# Side-chain swaps in an antibody Fv against a bacterial STAS domain-containing protein

The target was a bacterial STAS domain-containing protein: MLKITTHADLERVTLELEGRVTGPWVEELKACWQRAASGNQQVGVILKEVTFVDEAGRKLLADMYRQRVTLAGAGCMTKAIIEEIIRGENLWRHISKK

The starting Fv, numbered sequentially along each chain, was: VH: EVQLQQPGPVLVKPGPSVKISCKASGFTITDYFIHWVKQSHGKSLEWIGLVDLFFGDIYYNQQFKGKATLTVDTSSSTAYMDLNSLTSEDSAVYYCTRSRGRLSPIDVWGTGTTVTVSS VL: QIVLTQSPALMAASPGEKVTITCSVSSSSRFSYLHWYQQKSETSPKPWIYGTSNLASGVPVRFSGSGSGTSYSLTISSMEAEDAATYYCQQNYGNTVTFGGGTKLEIK

A model of the two together, with the target as the first chain:
Amino acid sequence: MLKITTHADLERVTLELEGRVTGPWVEELKACWQRAASGNQQVGVILKEVTFVDEAGRKLLADMYRQRVTLAGAGCMTKAIIEEIIRGENLWRHISKK
Amino acid sequence: EVQLQQPGPVLVKPGPSVKISCKASGFTITDYFIHWVKQSHGKSLEWIGLVDLFFGDIYYNQQFKGKATLTVDTSSSTAYMDLNSLTSEDSAVYYCTRSRGRLSPIDVWGTGTTVTVSS
Amino acid sequence: QIVLTQSPALMAASPGEKVTITCSVSSSSRFSYLHWYQQKSETSPKPWIYGTSNLASGVPVRFSGSGSGTSYSLTISSMEAEDAATYYCQQNYGNTVTFGGGTKLEIK
């Protein structure tokens, strides 16, 4: 189960995540992101109290990062997941841009 | 003072290519996606493609693959579009535009460049 | 590949009249949102409505946007002379962007 809380102002939309990013909740996170992106605001995601992210969830977060969504984590595990995603996308960019 | 500056009108002959610049000012260009849009006879708008100025990813409308080539120079905050093998059907106004993400609306339009292809 | 069909292609309205312009989309998803741009003669298009119903900065409150799925509209509650322009709808789909054919709105 994943809880998604949306905070918005004129310039930013932040999606706060609590729980597990798995199964059907990956599609719900995608829907929330695309709604936020349609509002022409800067989008951010905070993995506030996320205990697990499956492979589909990691791929979605990577796609969001590539589309300029800021990603942040509150704990060691979430920060490590985010660092892996950011490092992997930046390394792929560097290697493929020859 | 967010701006996308494009050159003024150009007149070219059929056959060769033309390169159109799009200079960004008033924002960090790598935070955004730059799109190119064709407008024929001041009427229909056709999306040509986009470039991600940070990652260097480029996506084309299939109708413009082989016709348009999109490039970017981040050091000069300038995006470019090359149109090759020019015909009269390429005569149009060309806009560069920006969005915050691939799924986001276009929020800034460039000044437009009128390309006229004549014999 | 989606097709956006605007209706009507051309219309005129008197000052004070209610105006409705439609945009039909050939397919839809729960992730679909539609954007509108205003273009006046000899100028670049301007953002007008985004995310289906959010007015861009500086857009008069007499404008509104609505819709979902395959059917969307732009409404002017009371036509003013300055509203004469061409209006384009636009949608993002996958990695692509598609525009409608435009609706030219004239003042009568």
């Amino acid at each position: 189960m994943l809880k998604i809380t949306t905070h918005a102002d004129l310039e930013r939309v932040t999606l706060e995540l609590e729980g597990r990013v798995t199964g059907p909740w990956v599609e719900e996170l995608k829907a929330c992101w695309q709604r936020a992106a349609s509002g022409n605001q800067q989008v951010g995601v905070i993995l506030k109290e996320v205990t697990f992210v499956d492979e589909a969830g990691r791929k979605l977060l990577a796609d969001m990062y590539r589309q300029r969504v800021t990603l942040a984590g509150a704990g060691c595990m979430t920060k490590a997941i985010i660092e892996e995603i950011i490092r992997g996308e930046n390394l792929w960019r560097h290697i493929s841009k020859k | 003072e967010v701006q996308l500056q494009q050159p003024g009108p150009v007149l070219v002959k059929p056959g060769p290519s033309v390169k159109i610049s799009c200079k960004a000012s008033g924002f960090t260009i790598t935070d955004y996606f730059i799109h190119w849009v064709k407008q024929s006879h001041g009427k229909s708008l056709e999306w040509i493609g986009l470039v991600d100025l940070f990652f260097g990813d480029i996506y084309y409308n299939q109708q413009f693959k082989g016709k348009a080539t999109l490039t970017v120079d981040t050091s000069s905050s300038t995006a470019y579009m090359d149109l090759n093998s020019l015909t009269s059907e390429d005569s149009a106004v060309y806009y560069c535009t920006r969005s915050r993400g691939r799924l986001s609306p276009i929020d800034v339009w460039g000044t437009g460049t009128t390309v006229t292809v004549s014999s | 590949q989606i097709v956006l069909t605007q209706s009507p292609a051309l219309m005129a309205a008197s000052p004070g009249e209610k105006v409705t312009i439609t945009c039909s989309v050939s397919s839809s998803s729960r992730f679909s949102y539609l954007h509108w741009y205003q273009q006046k003669s000899e100028t670049s298009p301007k953002p007008w409505i985004y995310g289906t119903s959010n007015l861009a900065s500086g857009v008069p409150v007499r404008f509104s946007g609505s819709g979902s799925g395959t059917s969307y509209s732009l409404t002017i509650s009371s036509m003013e002379a300055e509203d004469a322009a061409t209006y384009y709808c636009q949608q993002n789909y996958g990695n692509t962007v598609t525009f409608g054919g435009g609706t030219k709105l004239e003042i009568k």

All structures and binding outcomes described here were predicted computationally, and none was measured experimentally.

## Step 1: Light Y to E at position 50

This framework swap yielded a binder predicted to grip the target less firmly than the parent sequence. Light Y50 had rested against target N40, whereas glutamate only grazed S38 and N40. The aromatic ring probably offered this loop a surface that a flexible, charged side chain could not. The swap was dropped.

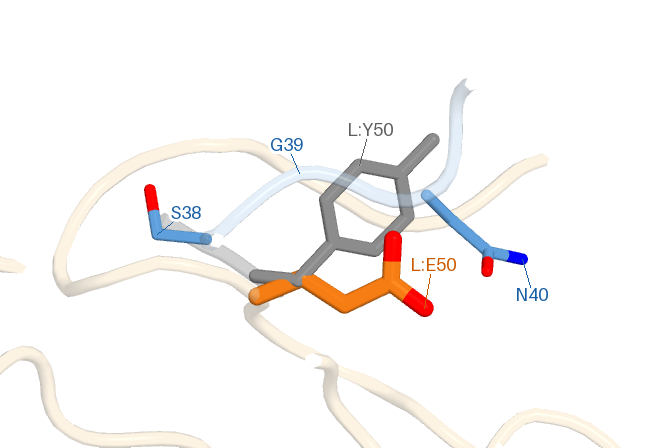
Light Y to E at position 50 near target S38, G39 and N40, with the old side chain gray, the new one orange and target residues blue. These views use one predicted model apiece and draw its polar contacts as dashes; the text goes by what most predictions agree on, which may be fewer bonds.

## Step 2: Heavy F to L at position 33 and light Y to P at position 50

Predicted binding was impaired in this variant. Heavy F33, in CDR-H1, had packed against target Q67 and R68, but leucine scarcely reached R68. Light P50 lost the packing on target N40, and heavy R102 lost its salt bridge to target D63. Each swap removed an aromatic surface, so either could have been responsible. Neither was kept.

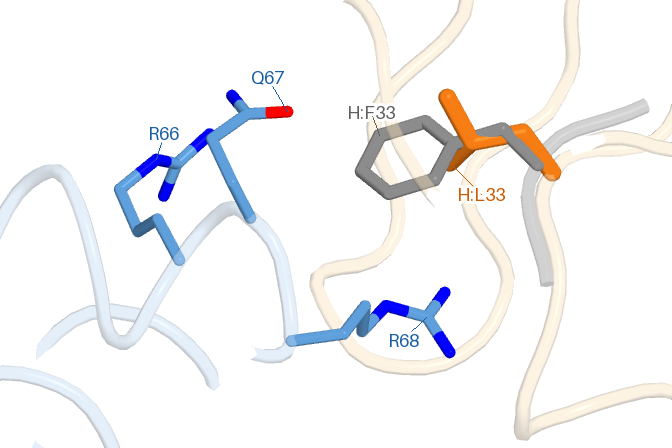
Heavy F to L at position 33, with target R66, Q67 and R68.

## Step 3: Heavy Y to T at position 32 and F to E at position 54

Computed binding strength was far lower than for the parent sequence. Heavy Y32 had made a backbone hydrogen bond to target R68, while heavy F54, in CDR-H2, had packed on target R93 and bonded to it through the backbone. The variant could not be docked with confidence, so its contacts offered no explanation. Both swaps were discarded.

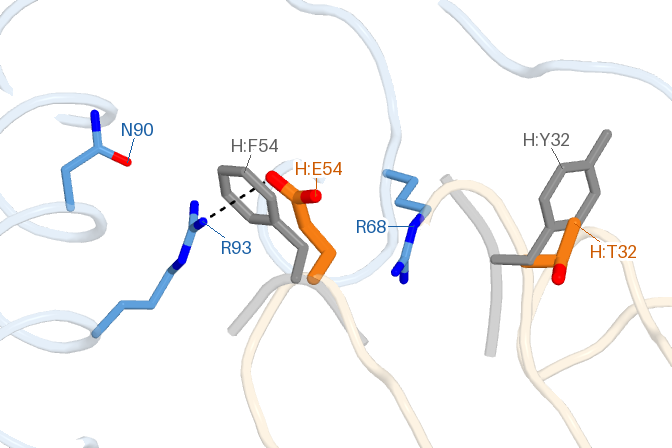
Heavy Y to T at position 32 and F to E at position 54, with target R68, N90 and R93.

## Step 4: Light R to S at position 30

According to the prediction, this CDR-L1 swap probably made no difference to binding. Light R30 had formed a salt bridge with target E28, and serine made no lasting contact. The ion pair evidently contributed little, as is common when charges remain exposed to water. The parent sequence was retained.

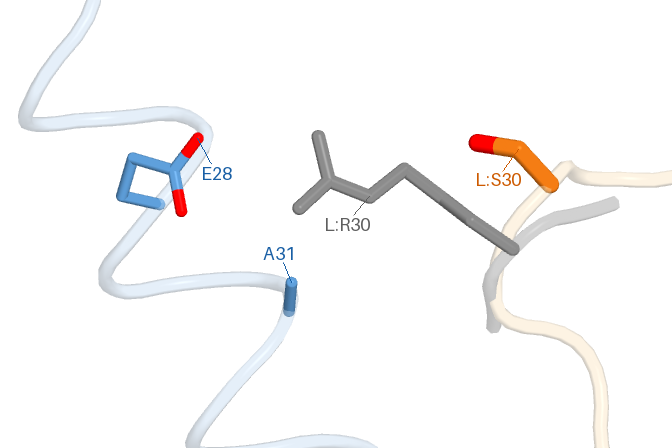
Light R to S at position 30, with target E28 and A31.

## Step 5: Heavy L to P at position 53

This CDR-H2 swap strengthened the modelled interaction with the target. Leucine and proline alike only brushed target R68, so the contacts did not explain the gain. Proline restricts backbone rotation and may have steadied the loop carrying heavy D52, F54 and F55. The variant became the parent sequence.

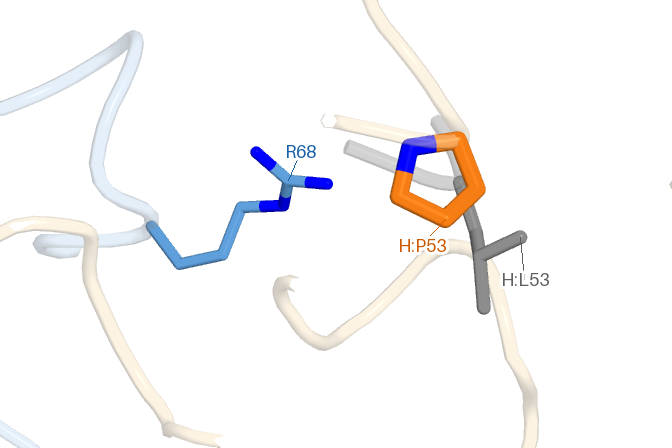
Heavy L to P at position 53, with target R68.

## Step 6: Heavy F to Y at position 54 and D to H at position 107

These swaps gave a binder expected to hold the target more firmly than the parent sequence. Heavy Y54 preserved the contacts with target R93 and added a hydrogen bond to N90, as its hydroxyl would allow. In CDR-H3, heavy D107 had simply packed against target N40; histidine also hydrogen-bonded to it, as light Y50 now did. Both sites thus gained partners for target amides, although their contributions could not be separated. Both swaps were carried forward.

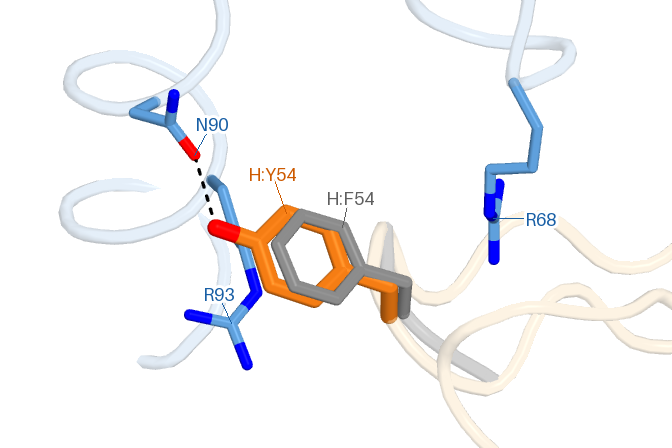
Heavy F to Y at position 54, with target R68, N90 and R93.

## Step 7: Heavy F to Q at position 55 and P to T at position 105

In the model, binding was severely impaired. Heavy F55 had lain against target Y65, R66, E89 and R93, and heavy P105, in CDR-H3, against S38 and G39. No reliable bound arrangement emerged for the variant. Losing either the broad aromatic surface or the proline's constraint on the loop was a plausible cause. The pair was rejected.

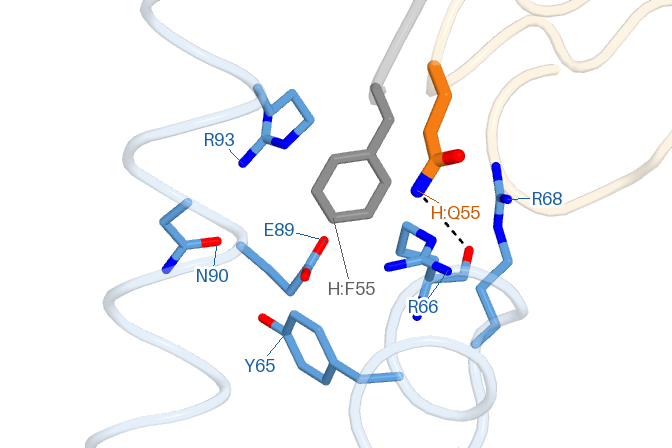
Heavy F to Q at position 55, with target Y65, R66, E89 and R93 among the residues drawn.

## Step 8: Heavy Y to L at position 54 and L to G at position 103

Predicted binding strength seemed level with that of the parent sequence. Heavy L54 gave up the hydrogen bonds to target N90 and R93 but packed on R68 and R93. In CDR-H3, heavy G103 lost the leucine's packing on target W33, Q34 and Q67 while keeping the backbone bond to Q67. Unless the swaps offset each other, neither the N90 bond nor that packing was essential. The parent sequence stood.

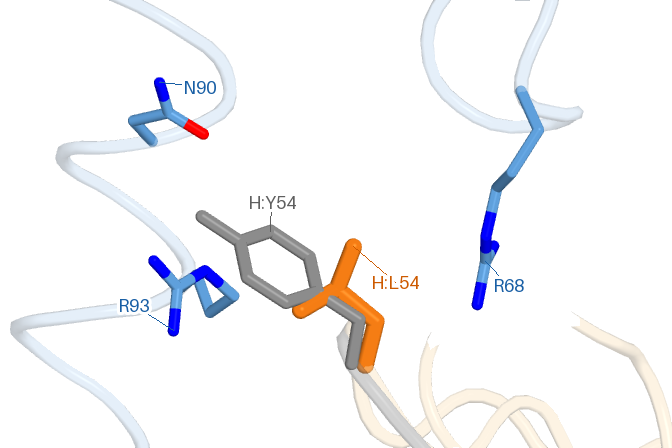
Heavy Y to L at position 54, with target R68, N90 and R93.

## Step 9: Heavy F to Y at position 55 and P to M at position 105

These swaps probably impaired binding, judging by the prediction. Heavy Y55 still packed on target R66 and R93 but no longer on Y65 or E89, suggesting that the site accommodated a hydroxyl poorly. Heavy M105 traded the proline's packing on target S38 and G39 for a backbone hydrogen bond with S38. Because both positions again changed together, the loss could not be assigned to one. Neither swap was kept.

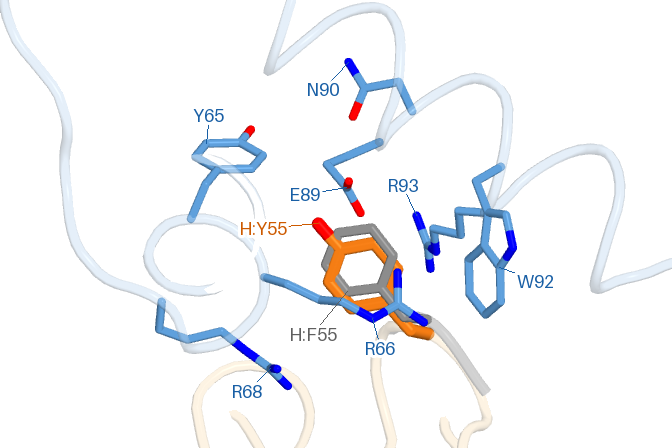
Heavy F to Y at position 55, with target Y65, R66, E89 and R93 among the residues drawn.

## Step 10: Heavy G to W at position 101

This CDR-H3 swap greatly weakened the computed interaction. Glycine had only skimmed target Q67, whereas tryptophan packed on A37, Q42, V43, Q67 and V69 and hydrogen-bonded to the backbone of G39 and Q41. However, heavy R100 lost its packing on target Q41 and a hydrogen bond to N40, and heavy Y54 lost its bond to N90. The bulky ring may have displaced its neighbours, or the loop may have needed glycine's backbone freedom. The swap was discarded.

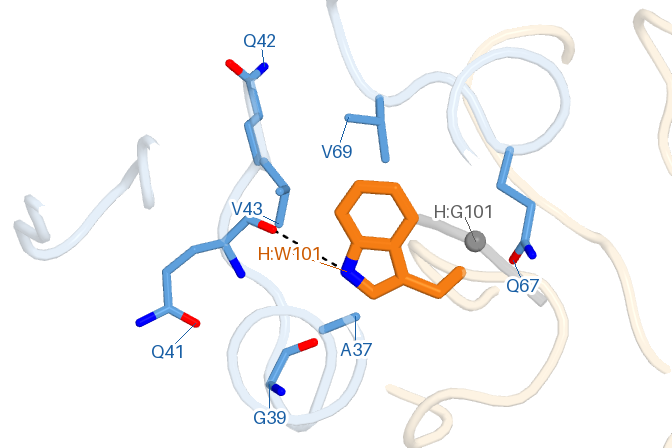
Heavy G to W at position 101, with target A37, G39, Q41, Q42, V43, Q67 and V69.

## Step 11: Heavy L to F at position 103 and light R to S at position 30

The resulting binder was predicted to grip the target more firmly than the parent sequence. Heavy F103 kept the leucine's packing on target W33 and Q34 but lost its contacts with Q67. Light R30 no longer had a stable partner in the parent sequence, and serine only grazed target Q34. Since the light swap alone had been neutral in step 4, phenylalanine was the likelier contributor, perhaps because its flat ring suited the tryptophan, although it was never tested alone. Both swaps entered the parent sequence.

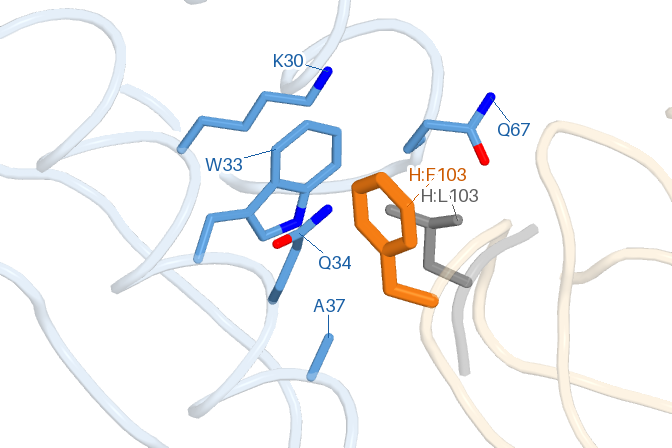
Heavy L to F at position 103, with target K30, W33, Q34, A37 and Q67.

## Step 12: Heavy D to P at position 52 and light S to N at position 30

Expected binding was sharply impaired. Heavy D52 had formed a salt bridge with target R68, whereas neither heavy P52 nor light N30 held a persistent contact. Heavy D31 paired with R68 instead, but heavy T30 and F33 lost their hold on it. Light S30 had contributed little contact, so disruption around target R68 was the more plausible cause, though it was not isolated. The pair was dropped.

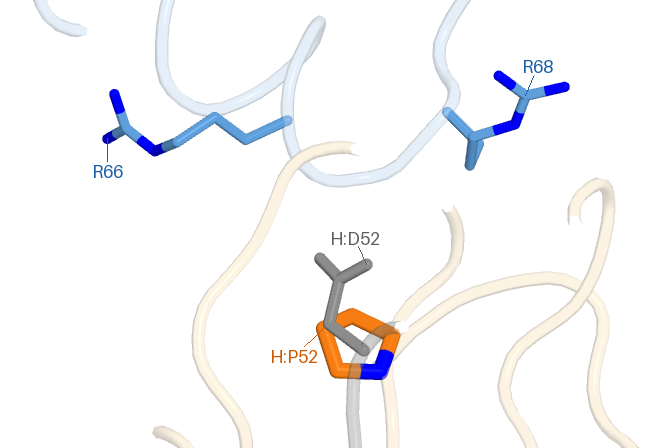
Heavy D to P at position 52, with target R66 and R68.

## Step 13: Heavy R to P at position 102

Modelled binding strength seemed lower than for the parent sequence. Heavy R102, in CDR-H3, had formed a salt bridge with target D63 and both packing and a backbone hydrogen bond with Q67. Proline kept only the packing. It has neither a positive charge nor a backbone NH, which probably accounted for the loss. Arginine was retained.

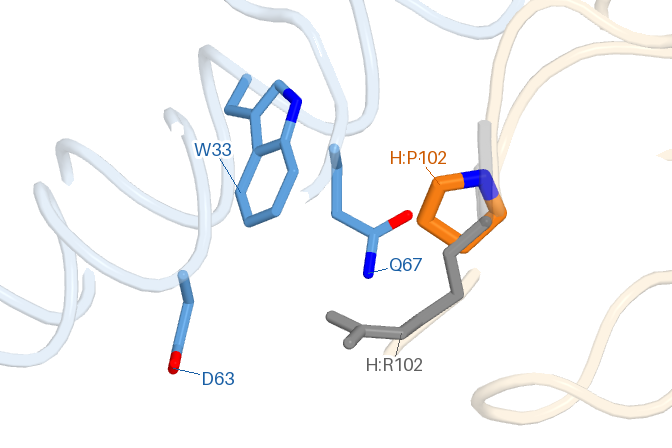
Heavy R to P at position 102, with target W33, D63 and Q67.

## Step 14: Heavy R to Q at position 100 and R to F at position 102

These CDR-H3 swaps were predicted to impair binding severely. Heavy R100 had hydrogen-bonded to target N40 and packed on Q41, but the shorter glutamine only brushed this region. Heavy F102 lost the salt bridge to target D63 and scarcely met Q67. Light Y50 and G51 also lost their contacts with target N40 and S38, respectively. The reach and hydrogen-bonding capacity of arginine appeared to matter, though each position's share was unresolved. Both swaps were rejected.

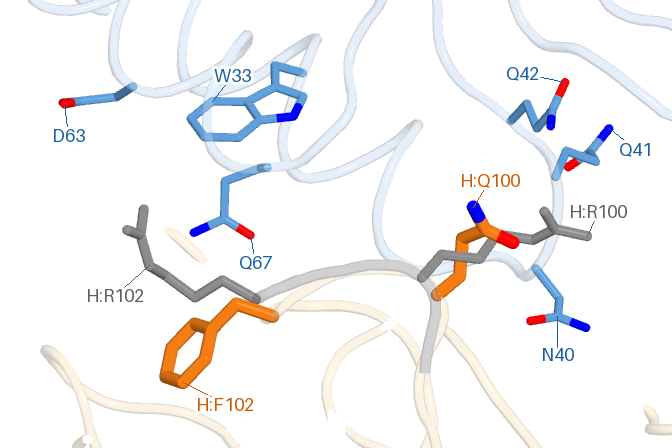
Heavy R to Q at position 100 and R to F at position 102, with target N40, Q41, D63 and Q67 among the residues drawn.

## Step 15: Light N to H at position 54

This CDR-L2 swap left the predicted interaction essentially unaltered. Asparagine and histidine both made only glancing contact with target G39, consistent with a position at the margin of the interface. The parent sequence was retained.

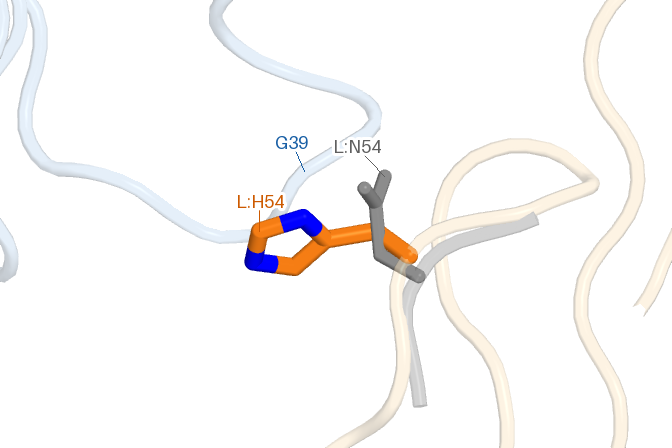
Light N to H at position 54, with target G39.

## Step 16: Heavy H to N at position 107

This swap yielded a binder computed to grip the target about as firmly as the parent sequence. Like histidine, asparagine packed on target N40 and hydrogen-bonded to it. Both can donate and accept hydrogen bonds, which may have made them interchangeable here. The swap was not adopted.

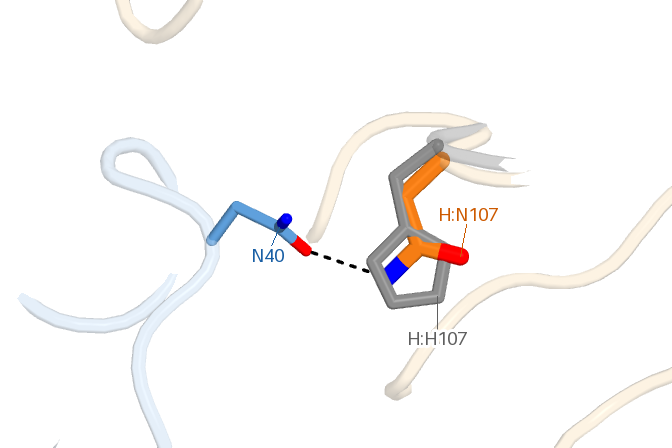
Heavy H to N at position 107, with target N40.

## The final design and the preferences of the target

The best design came from step 11 and carried heavy P53, Y54, F103 and H107 with light S30. Its interface was modelled with confidence, and its predicted binding was far better than that of the starting Fv.

Its sequence was: VH: EVQLQQPGPVLVKPGPSVKISCKASGFTITDYFIHWVKQSHGKSLEWIGLVDPYFGDIYYNQQFKGKATLTVDTSSSTAYMDLNSLTSEDSAVYYCTRSRGRFSPIHVWGTGTTVTVSS VL: QIVLTQSPALMAASPGEKVTITCSVSSSSSFSYLHWYQQKSETSPKPWIYGTSNLASGVPVRFSGSGSGTSYSLTISSMEAEDAATYYCQQNYGNTVTFGGGTKLEIK

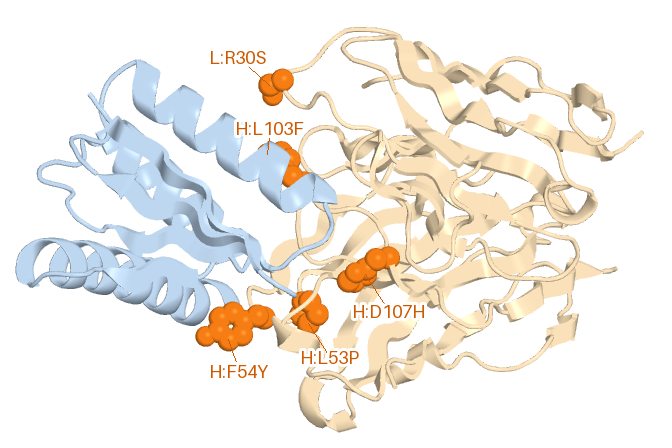
The final complex, with the target pale blue, the binder pale orange and side chains that differ from the start shown as orange spheres.

Around target R66, R68 and R93, the predictions favored acidic side chains beside aromatic ones: heavy D52 and D57 paired with R68 and R66, while heavy F33, Y54 and F55 supplied packing. Proline was preferred to leucine at heavy position 53, and leucine appeared tolerable at 54. Much of the evidence for the other residues came from paired swaps and was correspondingly less certain.

In CDR-H3, the predictions favored arginine at heavy position 102 for target D63 and, more tentatively, arginine at 100 for N40 and Q41 and phenylalanine at 103 against W33 and Q34. Target N40 was also well served by light Y50 and by a polar partner, histidine or asparagine, at heavy 107. Light positions 30 and 54 appeared to matter little.

The predictions argued against bulk at heavy G101, even when it added contacts, and against removing the ring of light Y50 or the CDR-H3 arginines. They also disfavored the variants that disturbed the residues around target R68 or replaced heavy F55 and P105 together.